The target is a GNAT superfamily N-acetyltransferase from Crossiella.

Target sequence: MQMPGDLRLRPATFADLPETMAMHSRCSPASLRSRYHADGPHIPPRWVARLLLPRRGAALLAVRPDPGGDQVVGMGQLIFMPTPGTAEIALLVEDAWQHRGVGSALLRGLVSAAGERGLTLLSAWCLPERAGLHRAARRAGLAVLDGAESGVLHIPVPGRF

Starting minibinder sequence: LRKATENGGLSYYRMLAIYLDWKDMDPEERVKLFGPGTTEEELKEAVREAKEARKEFFEEMRRRR

This is the structural model for those sequences.
Amino acid sequence: MQMPGDLRLRPATFADLPETMAMHSRCSPASLRSRYHADGPHIPPRWVARLLLPRRGAALLAVRPDPGGDQVVGMGQLIFMPTPGTAEIALLVEDAWQHRGVGSALLRGLVSAAGERGLTLLSAWCLPERAGLHRAARRAGLAVLDGAESGVLHIPVPGRF
Amino acid sequence: LRKATENGGLSYYRMLAIYLDWKDMDPEERVKLFGPGTTEEELKEAVREAKEARKEFFEEMRRRR
């Protein structure tokens, strides 16, 4: 499934902070819980914005160009893990744009970014009731490995050329 | 005391990355990006809470199996 033609993927910039926060405010509680896990600490909203420019990772945005500036409709992040060559990933797609190929496009973009950085494995926490990430990986044509550990998906990063 | 899990939060690795980024910043960057009121102790506590929440999550997942 391809992303809608009026959307674009690009690296996040600091200028995207206000619109990224606005996108979060448009997300349902269920979508935010899927991205940020219900089991995490309560944190100030300004710290969530730091996911936009991680020094230990990368962030991609799915945007809809607009005369007043890009509208952020989705975000993908990878964060380096202590295990060499690995990173944890997460996606957030605004509810109105879900099930339209945005998640799959973000995930493919994260795999590409991981390859550029020499990473070999991406990992994600995927609760049984939150199968959306698994579906996005399958639709993106990515290999998915289920480990013995409940709730963890592994996505191998193809060798680079 | 009670409700971190009801409002959502960051996973342990993502909260850890935020804290480590803060540690690498100079004081001016810290104020610009985190605000003047953010302390190292506050961030460390958030990391500890995220780590504990993660442990509790996987304990619950084992009980479900």

All structures and all effects of sequence changes described here come from computational prediction, not measurement.

The first mutant carries Y13I and L43E, under which predicted affinity falls sharply relative to the starting design, the initial reference. In that design, Tyr13 of the binder's first helix rests against target Met81 and Pro82, and Leu43 of its third helix against target Trp47. The mutant cannot be placed reliably on the target. Losing an aromatic ring and putting a charge beside tryptophan are both plausible causes.

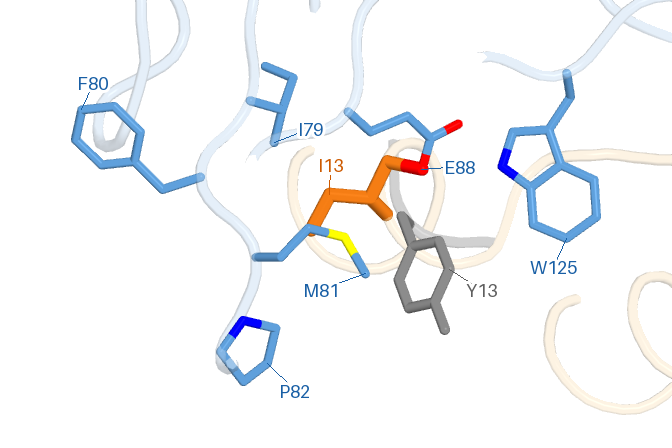
Y13I near target Met81, Pro82 and Trp125, with the old side chain in gray, the new one in orange and target residues in blue. In every panel, a dashed line is a polar contact in that particular model; the description keeps to bonds found in a majority of the models.

The D21I/F34V mutant is predicted to bind much less strongly than the reference. Asp21, in the first helix, forms a salt bridge with target Arg56 and a hydrogen bond to the Arg55 backbone, while Phe34, in the second, lies against target Trp47 and Arg50. No dependable binding mode emerges. Isoleucine cannot make those polar bonds, and valine offers less surface than phenylalanine.

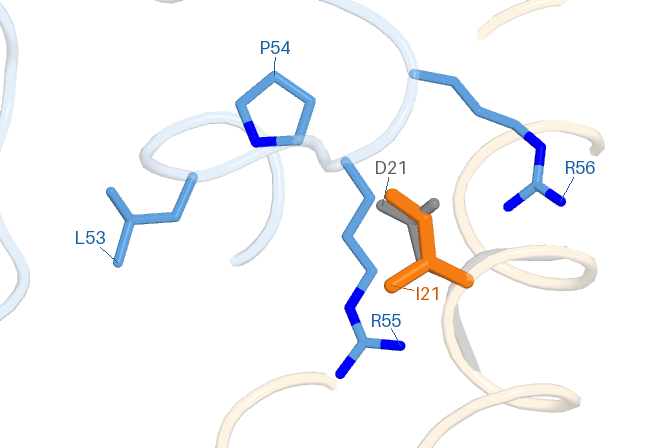
D21I beside target Arg55 and Arg56, with the mutant laid onto the reference pose.

Against the reference, E42L/R65Q ties on predicted affinity and is not retained. Leu42, in the third helix, touches target Trp47 as the glutamate did, and the C-terminal Gln65 preserves the arginine's contact with target Ser150. Neither contact appears to need a charge.

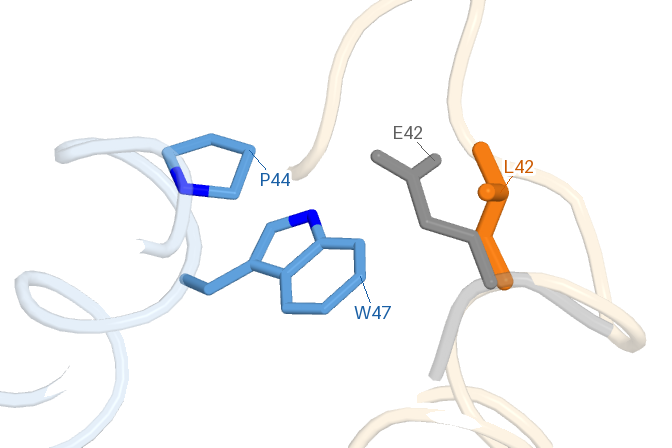
E42L beside target Pro44 and Trp47.

The predicted effect of T38D with A53K is about neutral, and the reference stands. Thr38, in the loop before the third helix, hydrogen-bonds to target Arg46 and Trp47. Asp38 exchanges these bonds for a salt bridge with Arg46, apparently an even trade. Binder position 53 has no stable target contact with either side chain.

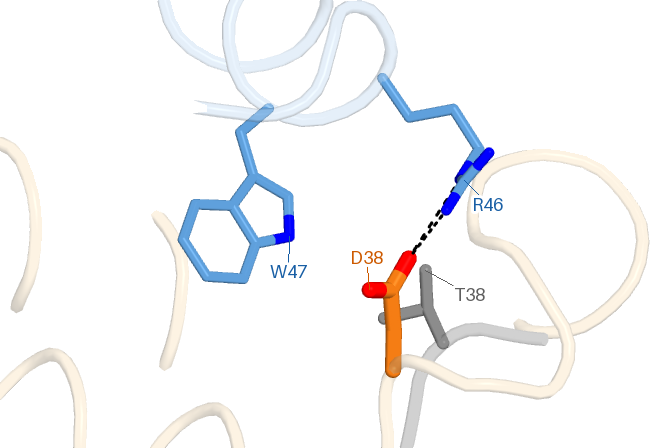
T38D beside target Arg46 and Trp47.

With S11T and Y13L, the binder is expected to associate less readily than the reference. Ser11, in the N-terminal loop, hydrogen-bonds to target Glu88, and Tyr13 covers target Met81 and Pro82. The mutant's placement is uncertain, so its contacts cannot be read. Threonine keeps a hydroxyl, which makes the lost ring the more obvious suspect, although the substitutions are not separated.

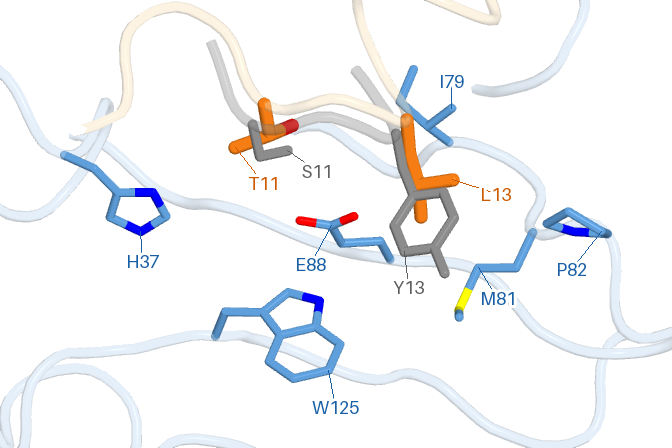
Y13L and S11T near target His37, Met81, Pro82 and Glu88.

Under R14E, L33N and R54H, predicted affinity rises greatly, and this mutant becomes the reference. Arg14, in the first helix, pairs with target Glu88 but lies close to the like-charged Arg35. Glu14 reverses the arrangement, bridging to Arg35 while sitting near Glu88. In the second helix, Asn33 replaces leucine's contacts with target Phe14 and Arg50 by a hydrogen bond to Arg50. His54, in the third, keeps the contact with target Trp125.

The binder also shifts, bringing its Leu10 to target Trp47 and its Tyr13 to target Trp125, while some other contacts with Trp47 and Leu51 lapse. Less positive charge may suit this arginine-rich surface, but no single substitution can be credited.

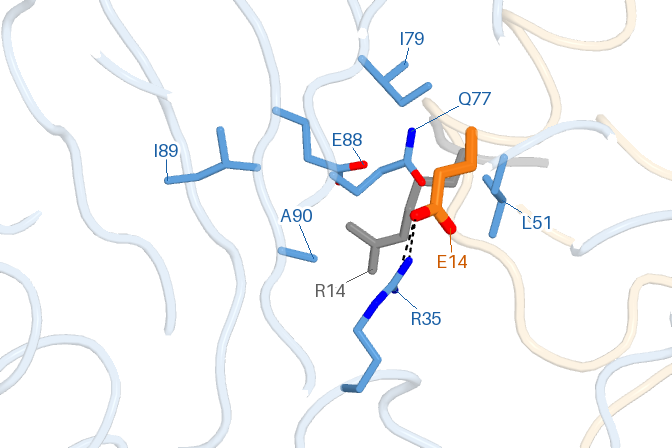
R14E among target Arg35, Leu51, Ile79 and Glu88.

The N7S/L20M mutant is predicted to bind more strongly than the reference and replaces it. Ser7, in the N-terminal loop, only grazes target Trp47, as asparagine did. Met20, in the first helix, keeps leucine's contact and backbone hydrogen bond with target Arg56. These local contacts do not explain the gain. It may arise from adjustments nearby: binder Gly9 gains a backbone hydrogen bond with target His37, Leu10 reaches target Tyr36, and Ala17 moves from target Ile79 to Arg56.

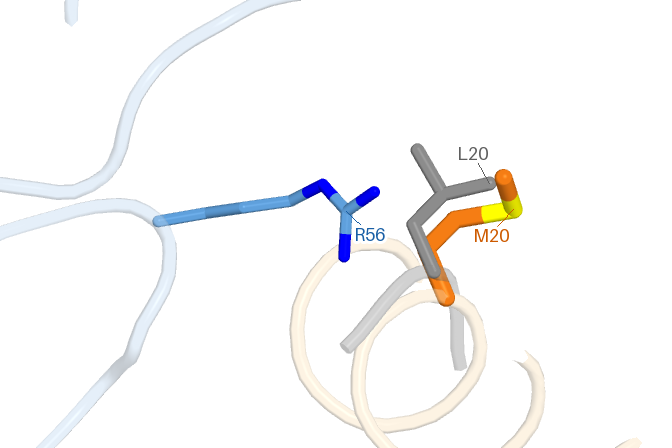
L20M beside target Arg56.

Against this reference, L16S/M20W/F57W loses on predicted affinity. Ser16 gives up a marginal contact with target Pro82, and Trp20 engages target Arg56 much as methionine does. Phe57, in the third helix, fits against target Trp125, Cys126, Leu127 and Gly151, whereas Trp57 misses Gly151. The backbone hydrogen bond between binder Arg2 and target Asp39 also disappears. The larger rings may disturb how the binder is seated.

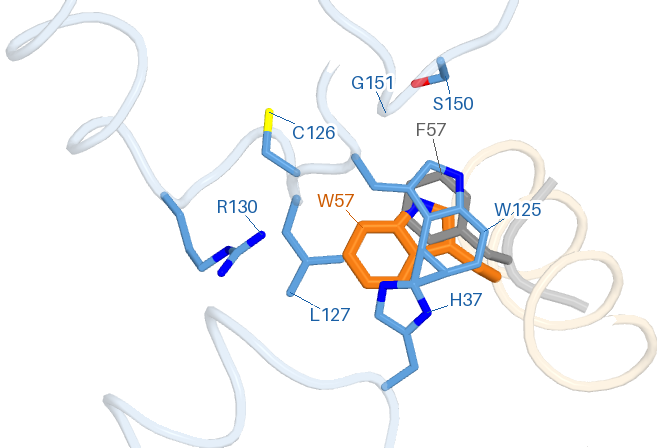
F57W near target Trp125, Cys126, Leu127 and Gly151.

The predicted effect of F34D, R64V and R65L is negative. Asp34 gains a salt bridge with target Arg50 but loses phenylalanine's contact with Trp47. At the end of the third helix, Val64 forfeits the salt bridge to target Glu129, while the neighboring Leu65 picks up target Ser150. The new contacts seem insufficient to offset the losses.

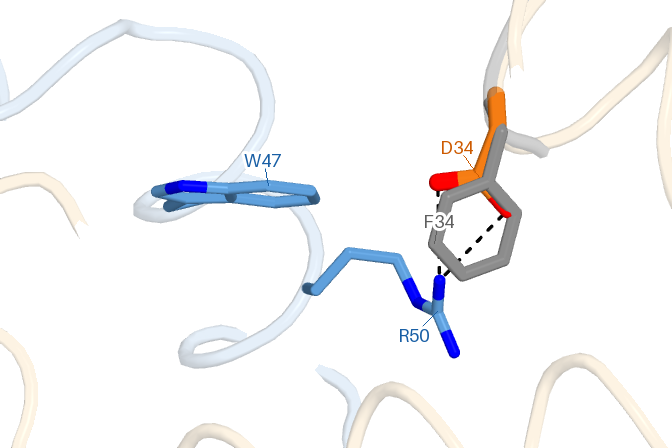
F34D beside target Trp47 and Arg50.

The G9E/Y13F/F57P mutant is expected to associate far less readily than the reference. Glu9 touches target Ala38 and Ile43 but lacks glycine's backbone bond to His37, and binder Leu1 and Arg2 let go of target Ala38 and Asp39. Phe13 retains the tyrosine's neighbors, target Met81, Pro82, Glu88 and Trp125. Pro57 makes only glancing contact with target His37 and Leu127, and proline may also distort the helix. The changes at positions 9 and 57 are therefore the likelier causes.

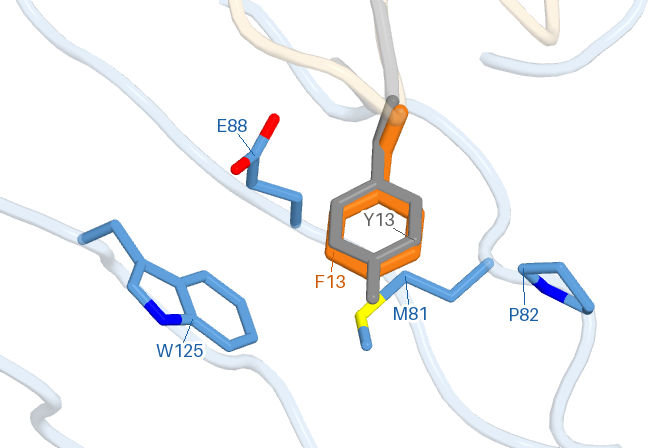
Y13F among target Met81, Pro82, Glu88 and Trp125.

Under E6K, E14Q and F57Y, predicted affinity goes down. Lys6, in the N-terminal loop, keeps the backbone hydrogen bond to target Trp47. Gln14 hydrogen-bonds to target Arg35 and Glu88, relieving the like-charge contact but surrendering the salt bridge. Tyr57 adds a hydrogen bond to the backbone of target Gly151 and loses Cys126. The binder's N-terminus again detaches, and the added positive charge may be unfavorable on this surface.

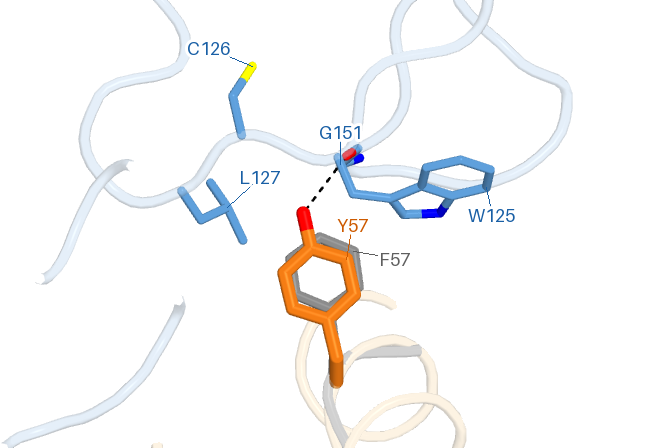
F57Y near target Trp125, Cys126, Leu127 and Gly151.

The Y13N/D21Y mutant is predicted to bind much less strongly than the reference. Of tyrosine's target partners, the smaller Asn13 keeps only Met81. Tyr21 spreads over target Arg50, Pro54, Arg55 and Arg56, but without aspartate's salt bridge or hydrogen bond. The binder shifts and its N-terminal contacts lapse. Added bulk at position 21 does not appear to compensate for the lost ring and charge.

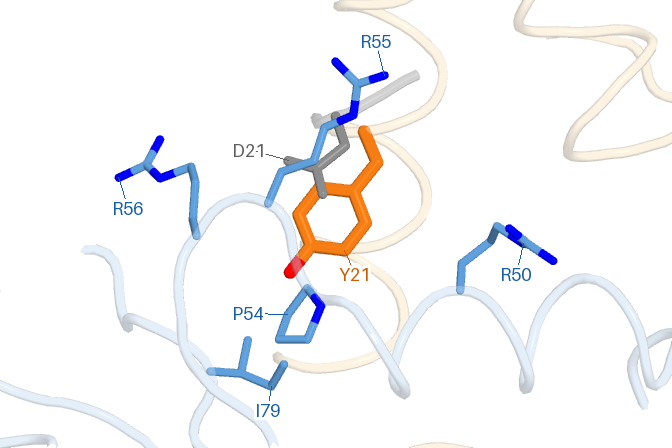
D21Y near target Arg50, Pro54, Arg55 and Arg56.

Against the reference, L10E/I18F/R64A loses heavily on predicted affinity. Leu10 sits among target Tyr36, Trp47 and Leu51. In the shifted complex, Glu10 lies instead by target Trp125 and the like-charged Glu88. Phe18, in the first helix, adds target Ile43 and Leu51 to isoleucine's contacts with Trp47 and Arg50, while Ala64 cannot reach target Glu129. Exchanging a hydrophobic anchor for a repulsive charge probably contributes.

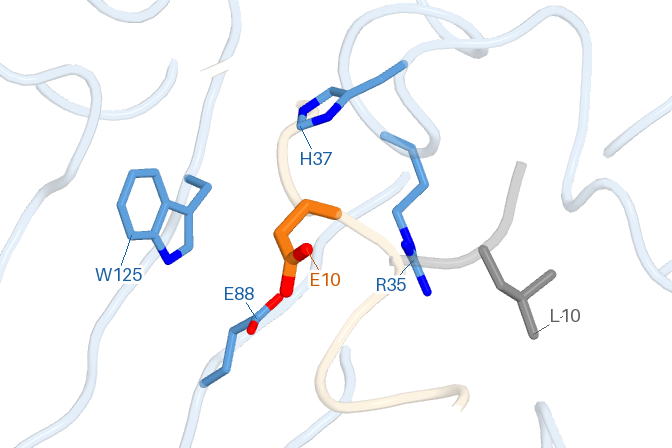
L10E near target Arg35, His37, Glu88 and Trp125, with the reference binder laid onto the new pose.

The predicted effect of E6D, L43N and R64L is strongly negative. Asp6 loses the backbone hydrogen bond to target Trp47, and Asn43 loses leucine's contact with the same residue. Leu64 merely brushes target Pro128 instead of pairing with Glu129. Binder Arg2 and Gly9 also lose their backbone bonds, so the damage may be spread across the interface.

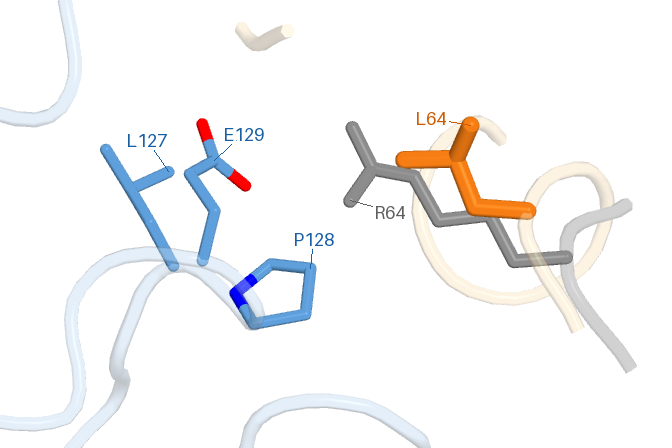
R64L near target Leu127, Pro128 and Glu129.

The A4I/D21Q/E42Y mutant is expected to associate far less readily than the reference. Ile4, in the N-terminal loop, loses alanine's faint contact with target Ala38. Gln21 still touches target Arg55 but makes neither of aspartate's polar bonds. Glu42, which in this reference forms a salt bridge with target Arg46, becomes a tyrosine that hydrogen-bonds to Arg46 and touches Trp47. Removing acidic partners from target arginines is a plausible cost.

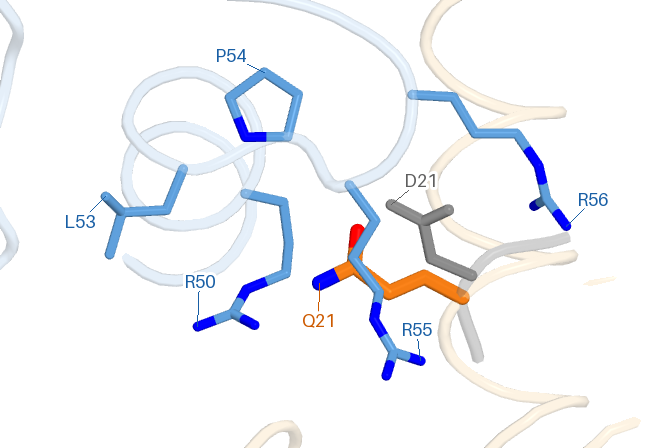
D21Q near target Arg50, Arg55 and Arg56.

Under D21E, F57K and R65H, predicted affinity declines. Glu21 keeps the hydrogen bond to the backbone of target Arg55, but its salt bridge moves from Arg56 to Arg50, and binder Met20 loses its backbone bond to Arg56. Lys57 abandons the phenylalanine's patch and only skims target His37 and Glu129, while His65 lightly meets target Ser150. Both the longer acid and the missing ring may matter.

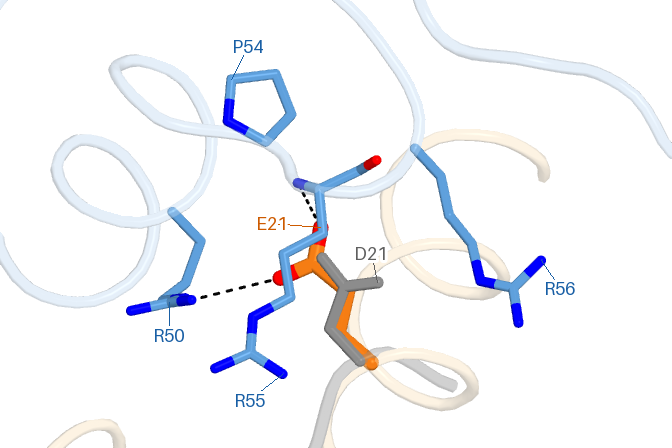
D21E near target Arg50, Pro54, Arg55 and Arg56.

The L10E/E14L/D21H mutant is predicted to bind much less strongly than the reference, and no reliable placement is found. The substitutions remove the leucine lying against target Tyr36, Trp47 and Leu51, along with the acids paired with target Arg35 and Arg56. The combined loss of hydrophobic and charge complementarity probably accounts for the result.

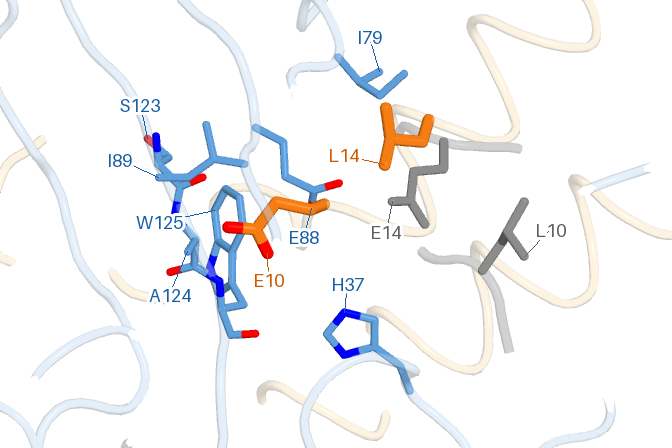
L10E and E14L near target His37, Ile79, Glu88 and Trp125, with the mutant laid onto the reference pose.

Against the reference, G9F/M61R loses on predicted affinity. Phe9 contacts target Tyr36, Ala38, His42, Ile43 and Pro44, yet the backbone bond to His37 and the binder's N-terminal contacts are lost, as with Glu9. Arg61, in the third helix, keeps target Gly151 but trades Pro128 for Ser150. A side chain at position 9 may prevent the loop from lying close to the target.

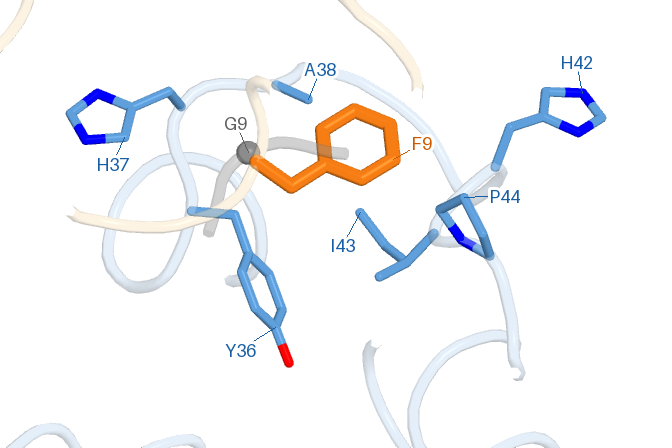
G9F near target Tyr36, His37, Ala38 and Ile43.

The best design overall carries N7S, R14E, L20M, L33N and R54H. It is predicted to bind far more strongly than the starting design, and its interface is modelled with confidence.

Final sequence: LRKATESGGLSYYEMLAIYMDWKDMDPEERVKNFGPGTTEEELKEAVREAKEAHKEFFEEMRRRR

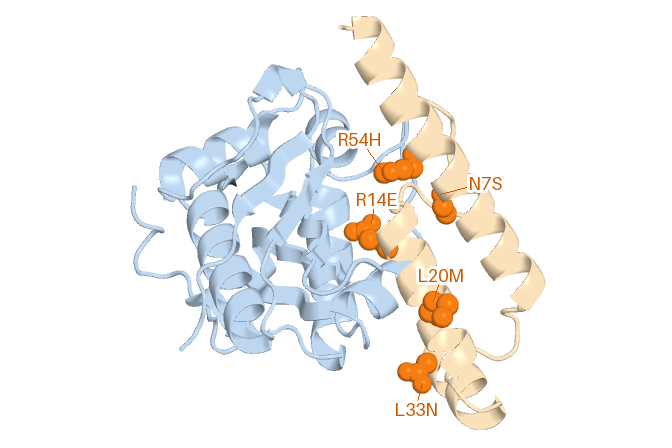
The final complex, with the target in pale blue, the binder in pale orange and the side chains that differ from the start as orange spheres.

The predictions favor a binder that meets this target's arginines with acids and its tryptophans with hydrophobic side chains, although every position was tested only in combination with others. Binder Glu14 pairs with target Arg35, and Glu42 with Arg46. Binder Asp21, Asp24 and Glu29 engage target Arg55 and Arg56, and every replacement of Asp21, even glutamate, occurs in a mutant predicted to be weaker. The charges are reversed at binder Arg64, which pairs with target Glu129.

Around target Trp47, the favored side chains are hydrophobic ones at binder positions 10, 15, 18, 34 and 43. Target Trp125 and its surroundings favor aromatic rings, specifically Tyr13 toward Met81 and Pro82, and Phe57 toward Leu127 and Gly151. Glycine at binder position 9 suits a loop that makes backbone hydrogen bonds to target His37 and Asp39. In the starting design, positions 38, 42, 53 and 65 tolerate the changes tried in the neutral mutants.

The predictions argue against polar or charged replacements at binder positions 10, 34 and 43, against removing the rings at 13 and 57 or the charges at 21 and 64, and against extra bulk that gains contacts at the expense of the N-terminal loop's backbone bonds.